Engineer: The target is a polymerase beta nucleotidyltransferase domain-containing protein from Bacillota: MNFGLKDEDLDELNNLFGRYPEVEKVIIFGSRAMGNYKKGSDVDLAITGKEVTQETINQINYWLNEESSMPYFFDVIQYEQISNESLKQHIEENGYSLPLY

The starting binder is a nanobody, numbered sequentially along its chain: QVQLVESGGGLVRTGGSLRLSCAASGSIPSLTKMKWYRQAPGLQREWIATINVLGNAYYASSVEGRFTGSRENEETVYLYLNNLEPEDTAVYYCEVRDIVTGESYWGQGTQVTVSS

Here is the predicted structure of the unmutated complex.
């Protein structure tokens, strides 16, 4: 399953997250994980890790949206910051963990 | 069905401020993002801000530092427009996106006019 992304896109994501050892897990969620995305749907990612900080999140969002050549808007959130139970449930039931190398 | 109504637009002098509101009603999805766009006459619609599902805001570089977006609740977001310039004159639109389905809902827009 590629979530409407090219293999090159998935490789670029894996390379980026590999630069952040504090990132333990990356989960794609939202319409791309459901398989019902539209052209122009955001790429929704939740990351986990006890050493992940707001600076980690800010740097990753900046790189993906301002420096990357990928043609998507990425919305990266920290899983541990989620207080909305419906969002937690959606991610747990429908999210897919991306492989980190 | 989701209905969106933008409000708070108007005529303001250069350097002035406005607060725009976007109010959603109807069958609002439980997990949404809200986005702001604007369209000046003769130009294409421009994305200017996203308020994501956690309530965090991200901005286009053209407005960063001057505009602030916030979510009041699941139905209402605001966009605070500060230090306005004539180039900010446009119809401002909000969009609600359902995170799970990817569906989008749009308002009819609110006019902002900035005079010198």
């Amino acid at each position: 399953m590629n979530f409407g992304l090219k293999d090159e896109d998935l490789d670029e994501l894996n390379n980026l997250f590999g630069r952040y050892p504090e990132v333990e897990k990356v989960i794609i969620f939202g319409s791309r994980a459901m398989g019902n995305y539209k052209k122009g749907s955001d790429v929704d990612l939740a990351i986990t890790g006890k050493e992940v900080t707001q600076e980690t999140i800010n740097q990753i969002n900046y790189w993906l949206n301002e420096e990357s050549s990928m043609p998507y808007f990425f919305d990266v959130i920290q899983y541990e910051q989620i207080s909305n139970e419906s969002l937690k449930q959606h991610i747990e039931e429908n999210g897919y963990s991306l492989p980190l190398y | 069905q989701v209905q969106l109504v933008e409000s708070g637009g108007g005529l303001v002098r250069t350097g002035g401020s406005l607060r725009l509101s976007c109010a959603a009603s109807g069958s609002i999805p439980s997990l949404t993002k809200m986005k702001w766009y604007r369209q000046a006459p003769g130009l294409q619609r421009e994305w200017i801000a996203t308020i994501n599902v956690l309530g965090n805001a991200y901005y286009a570089s053209s407005v960063e530092g001057r505009f602030t977006g916030s979510r009041e609740n699941e139905e209402t977001v605001y966009l605070y427009l500060n230090n306005l310039e004539p180039e900010d004159t446009a119809v401002y639109y909000c969009e609600v996106r359902d995170i799970v389905t990817g569906e989008s809902y749009w308002g009819q827009g609110t006019q902002v006019t900035v005079s010198s």

What does the site look like?

Analyst: The target's acidic Asp42, Asp44 and Asp75 meet the binder's Lys33, while its Phe29, Ile77 and Leu87 meet hydrophobic side chains on the binding loops, or CDRs. Every structure and effect here is predicted, and none is measured. Residues are the binder's unless I assign them to the target.

Engineer: What do Arg97 to Ser and Ile99 to Tyr do to binding?

Analyst: They weaken predicted binding. In CDR3, Ser97 loses arginine's salt bridge to target Asp42 and hydrogen bond to target Gly40. Tyr99 adds a hydrogen bond to target Asp75, but Val53 and Val100 lose packing. The starting design remains the parent, which only an improvement replaces.

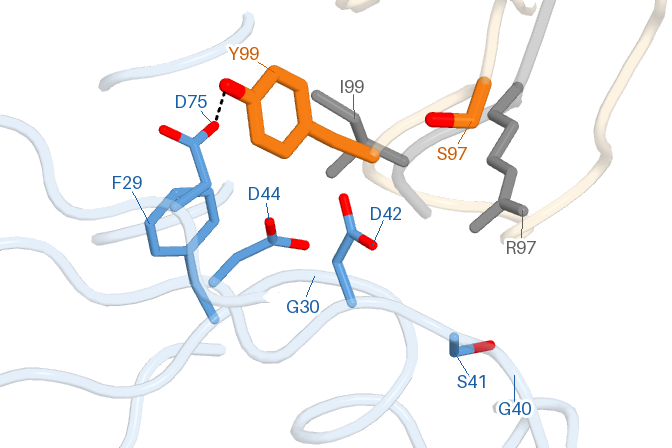
Arg97 to Ser and Ile99 to Tyr, old side chains gray and new orange, with target Phe29, Asp42 and Asp75 in blue. The close-ups each come from a single predicted structure, whose polar contacts are dashed; only those that persist from model to model count as bonds in the text.

Engineer: Are Lys33 to Arg and Glu103 to Asp harmful or helpful to the complex?

Analyst: Neither; the prediction is roughly neutral. Arg33 in CDR1 still pairs with the target's aspartates and adds packing against target Phe73, while Asp103 keeps the salt bridge to target Lys38. Preserving the charges probably explains this.

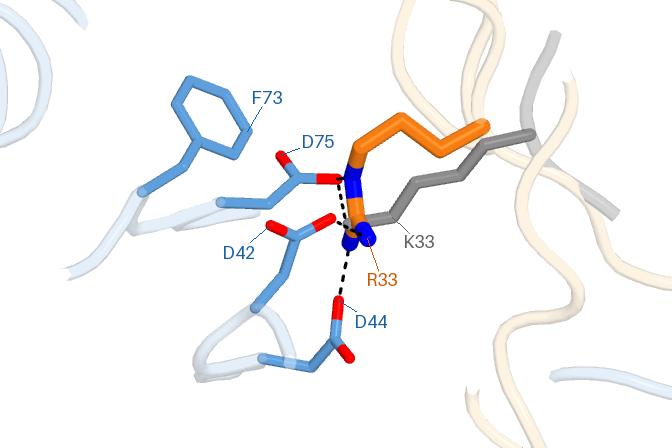
Lys33 to Arg beside target Asp42, Asp44, Phe73 and Asp75.

Engineer: Estimate whether Leu31 to Ile with Asn52 to His improves, impairs or maintains binding.

Analyst: It likely impairs binding greatly. In the parent, Leu31 rests against target Ser86, Leu87 and His90, and Asn52 hydrogen-bonds to target Asp75. Altered shapes may fit poorly, but the mutant cannot be placed reliably, so its contacts are unknown.

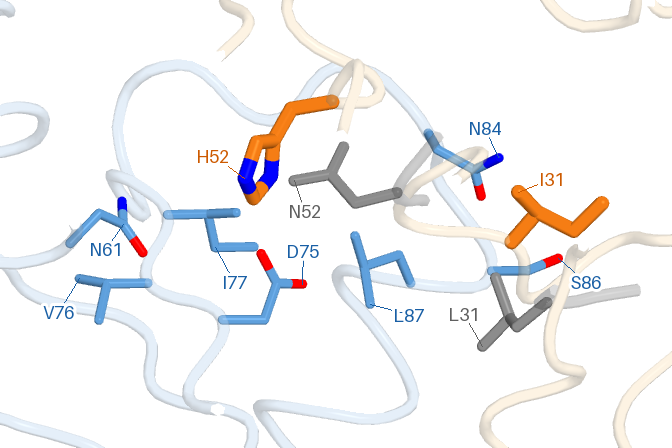
Leu31 to Ile and Asn52 to His, with target Asp75, Ser86 and Leu87.

Engineer: What does Ile99 to Asn do?

Analyst: It sharply weakens predicted binding, leaving no trustworthy arrangement of the complex. Ile99 lies against target Phe29 and shares a backbone hydrogen bond with target Ser31. A polar amide probably suits that aromatic surface poorly.

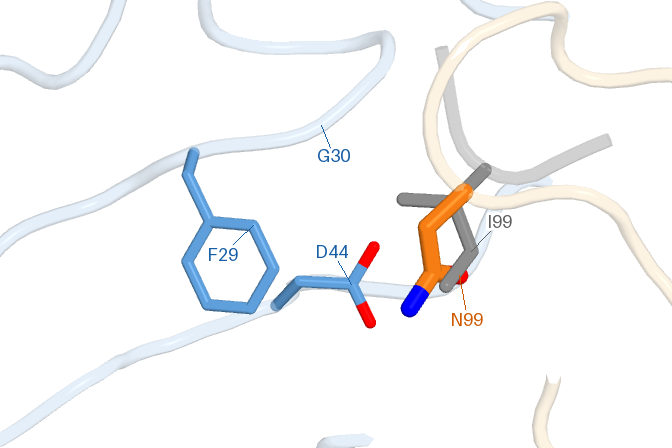
Ile99 to Asn near target Phe29, Gly30 and Asp44.

Engineer: Are Val53 to Ile and Arg97 to His harmful or helpful?

Analyst: Helpful, by prediction, and both enter the parent. Ile53 in CDR2 keeps valine's contact with target Leu87, perhaps filling the space better. His97 only grazes target Asp42, giving up the salt bridge and the bond to target Gly40. Neither mutation can be credited alone.

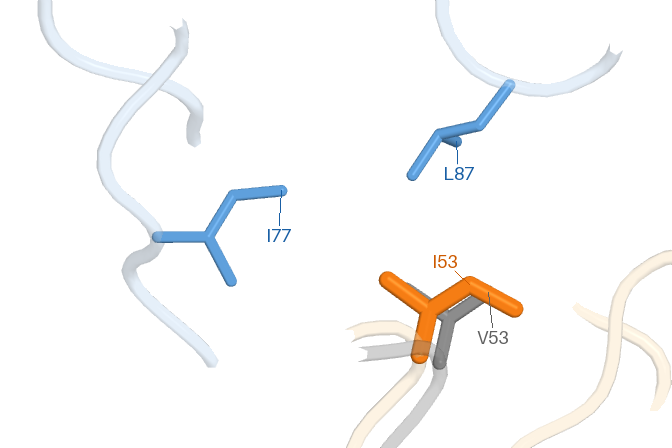
Val53 to Ile beside target Ile77 and Leu87.

Engineer: Estimate the effect of Leu54 to Ile with Ile99 to Leu.

Analyst: The pair likely maintains binding, so the parent stays. Ile54 holds target Ile77 but loses target Ile82. Leu99 keeps isoleucine's contacts and also reaches target Gly30 and Asp44. Loss and gain may cancel.

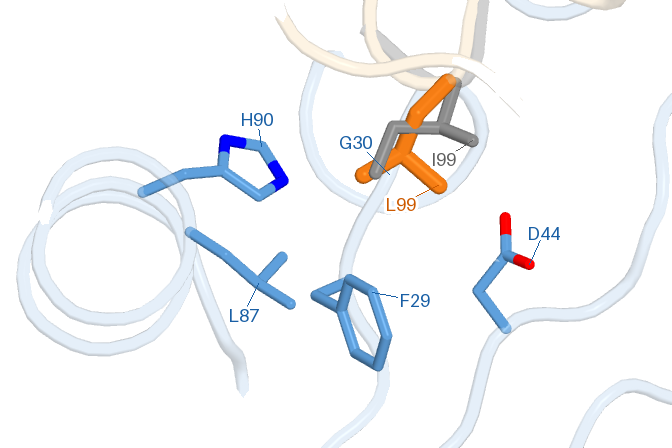
Ile99 to Leu near target Phe29, Gly30 and Asp44.

Engineer: What do Lys35 to Asn and Asn56 to Ser do?

Analyst: They weaken modelled binding. The shorter, neutral Asn35 loses the salt bridge to target Asp42. That seems the likelier cause, since Ser56 gives up only a glancing contact with target Gln81.

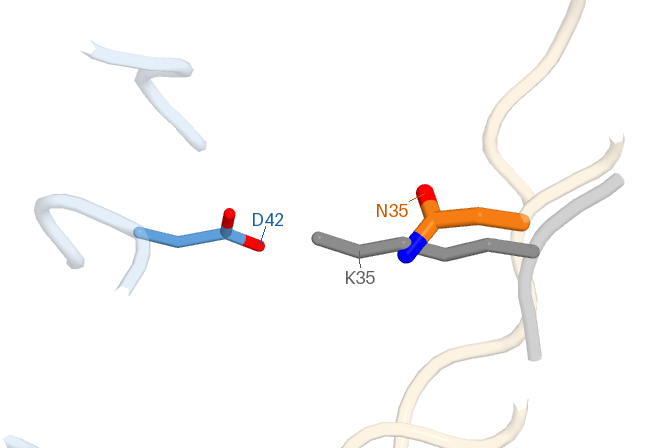
Lys35 to Asn with target Asp42.

Engineer: Do Ser30 to Glu and Glu103 to Asp harm or help?

Analyst: They are predicted to help, and both are carried forward. Ser30 has no stable partner, whereas the longer Glu30 touches and hydrogen-bonds to target Ser86. Asp103 still pairs with target Lys38, which also gains a bond from Thr101's backbone.

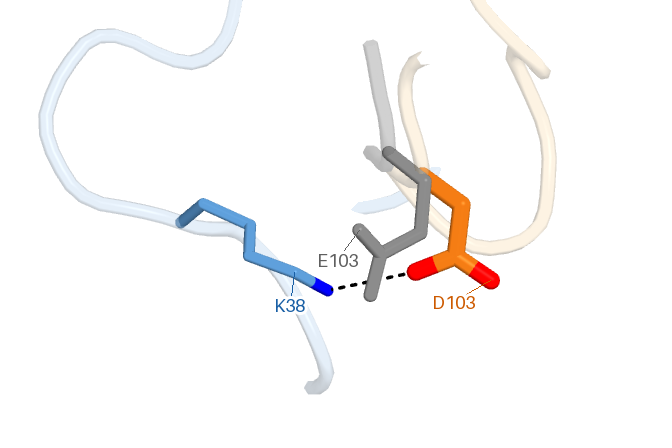
Glu103 to Asp with target Lys38.

Engineer: Would Ala57 to Val improve, impair or maintain binding?

Analyst: It is expected to improve binding, and joins the parent. Neither side chain steadily touches the target, but neighbouring Tyr58 gains a hydrogen bond to the backbone of target Val76, while Thr101 loses its bond. Branched valine may help position CDR2.

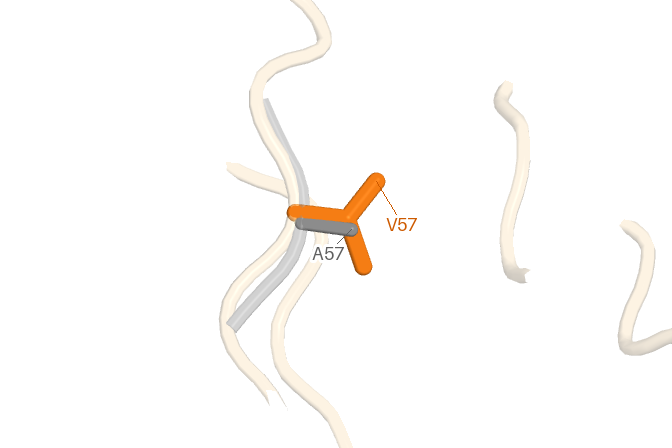
Ala57 to Val, with no target residue close enough to draw.

Engineer: What do Tyr58 to Asn and Gly102 to Thr do?

Analyst: They greatly weaken predicted binding. Tyr58 lies against target Phe73 and hydrogen-bonds to target Asn61, Asp75 and Val76; Asn58 merely brushes that aspartate. Thr102 adds packing against target Asn36 and Lys38, but Asp103 loses its salt bridge.

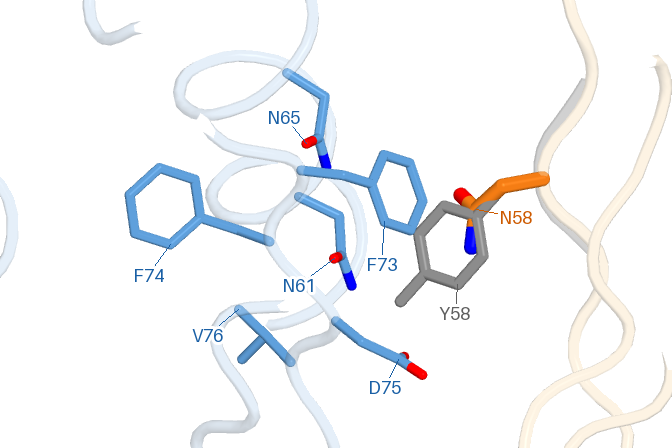
Tyr58 to Asn among target Asn61, Phe73, Asp75 and Val76.

Engineer: Are His97 to Arg and Thr101 to Ser harmful or helpful?

Analyst: Very harmful, in the prediction. His97 has no lasting contact in this parent, whereas arginine regains target Gly40 and Asp42. Ser101 replaces threonine's faint contacts with a backbone bond to target Lys38. These gains do not explain the decline.

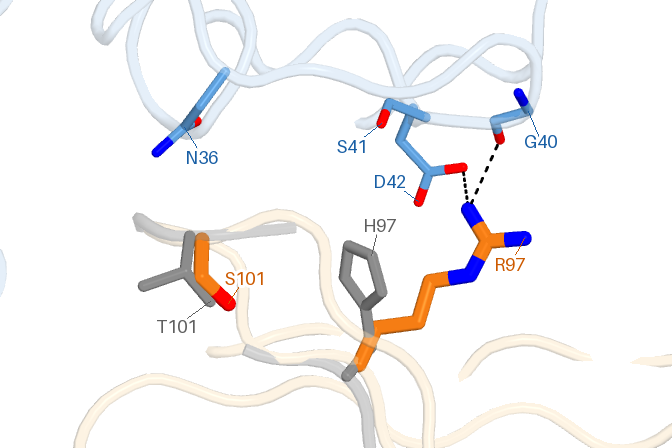
His97 to Arg and Thr101 to Ser near target Asn36, Gly40 and Asp42.

Engineer: Estimate the effect of Pro29 to Ser with Thr101 to Ser.

Analyst: Binding is likely much impaired. Ser101's backbone bonds to target Asn36, but Leu31 loses target His90 and Tyr58 loses target Asp75. Position 29 has no steady contact either way, so proline may matter by stiffening CDR1.

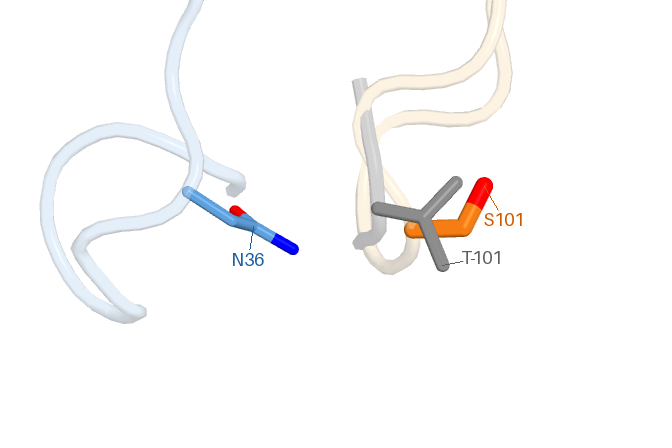
Thr101 to Ser beside target Asn36.

Engineer: What do His97 to Arg and Asp98 to Glu do?

Analyst: They weaken computed binding. Arginine again reaches target Gly40 and Asp42, and position 98 remains unengaged. Glu30, Leu31 and Tyr58 each lose some packing, which suggests the binder shifts.

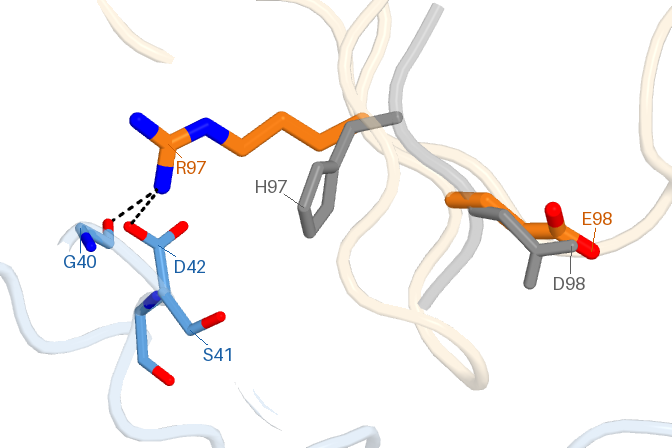
His97 to Arg and Asp98 to Glu near target Gly40, Ser41 and Asp42.

Engineer: Is Ile28 to Leu with His97 to Arg harmful or helpful?

Analyst: Strongly harmful, by prediction. Neither residue at 28 engages the target. Arginine restores its bonds, while Lys33 loses packing against target Asp75. Each return to arginine fares worse, perhaps by disturbing the lysines at the acidic patch, though another mutation always accompanies it.

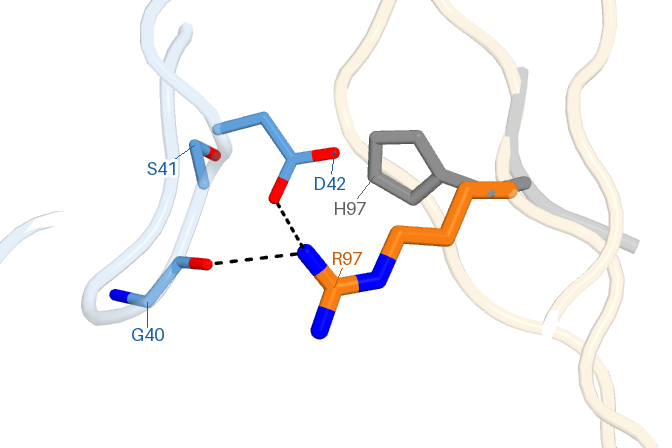
His97 to Arg beside target Gly40, Ser41 and Asp42.

Engineer: Estimate how Leu31 to Tyr with Ile99 to Trp affects binding.

Analyst: It likely impairs binding severely. Tyr31 leaves leucine's site for target Asn84, Trp99 spreads onto target Leu87 and His90, and Glu30 loses target Ser86. The bulky rings may compete for room.

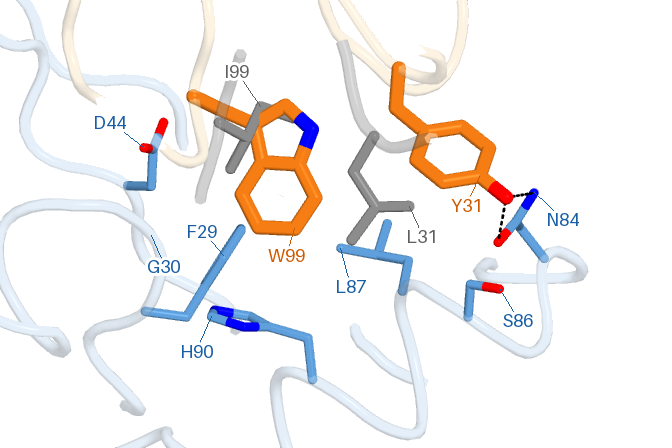
Leu31 to Tyr and Ile99 to Trp among target Phe29, Asn84, Leu87 and His90.

Engineer: What do Thr101 to Val and Gly102 to Asn do?

Analyst: Nothing notable; predicted binding holds steady. Val101 stays peripheral, and Asn102 trades glycine's backbone bond to target Lys38 for bonds to target Asn36 and Ser41. Losing Ile99's backbone bond and Asp103's salt bridge may offset that.

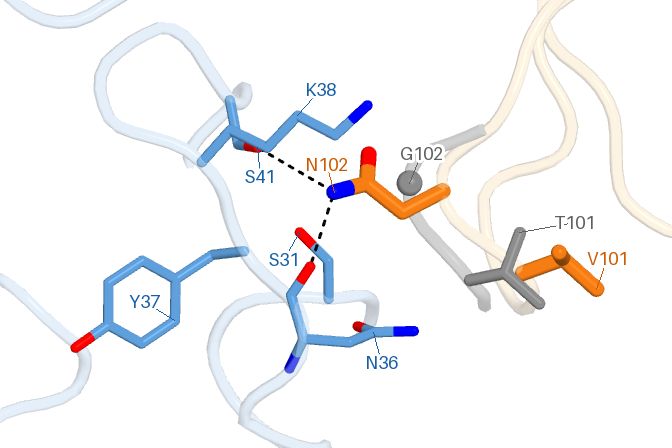
Thr101 to Val and Gly102 to Asn near target Asn36, Lys38 and Ser41.

Engineer: Do Asn52 to Asp and Gly102 to Leu harm or help?

Analyst: They do great predicted harm, and no dependable complex emerges. Asp52 would put a negative charge beside target Asp75, asparagine's partner, and leucine might distort the backbone that bonds to target Lys38. Either could be responsible.

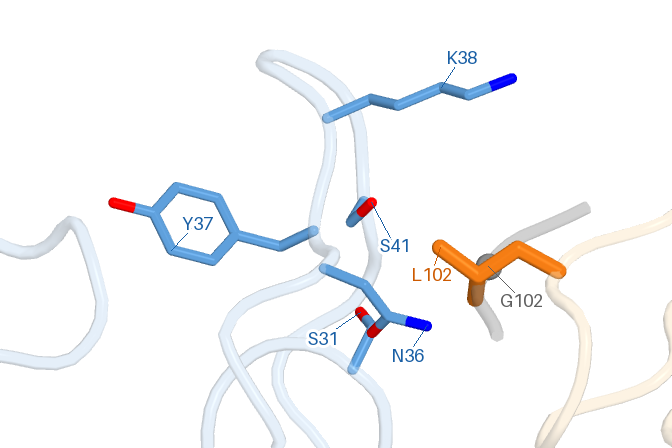
Gly102 to Leu near target Ser31, Asn36 and Lys38.

Engineer: Estimate the effect of Tyr58 to Asn alone.

Analyst: It likely impairs binding greatly. The ring's packing and hydrogen bonds give way to a faint touch on target Asp75, and Val100 loses target His90. This trial shows the mutation is damaging even without Thr102.

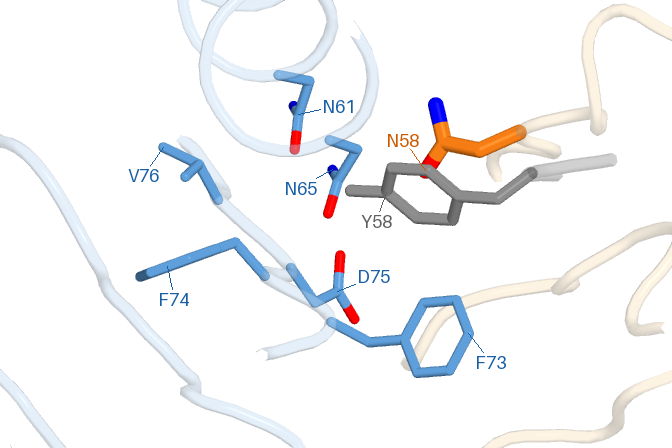
Tyr58 to Asn with target Asn61, Phe73, Asp75 and Val76.

Engineer: Which design is best overall?

Analyst: The one carrying Ser30 to Glu, Val53 to Ile, Ala57 to Val, Arg97 to His and Glu103 to Asp. It is predicted to bind far better than the start, with a confidently modelled interface: QVQLVESGGGLVRTGGSLRLSCAASGSIPELTKMKWYRQAPGLQREWIATINILGNVYYASSVEGRFTGSRENEETVYLYLNNLEPEDTAVYYCEVHDIVTGDSYWGQGTQVTVSS

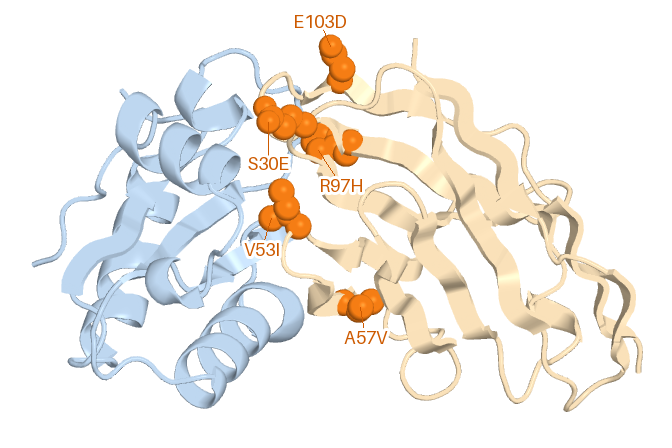
The final complex, target pale blue and binder pale orange, with side chains that differ from the start as orange spheres.

Engineer: What does this target want from a binder?

Analyst: The predictions favor positive charges at 33 and 35 and a neutral Asn52 facing the target's aspartates, plus an acid at 103 for target Lys38. They favor aliphatic side chains at 31, 53, 54 and 99 against the hydrophobic surface. Tyr58 is a key contact, apparently supported by Val57, while Glu30 and His97 each belong to a favorable pair.

They argue against asparagine at 58 or 99 and, less certainly because the mutations come paired, against large rings at 31 and 99, an acid at 52, losing Pro29 or restoring Arg97. An extra salt bridge does not by itself guarantee better predicted binding.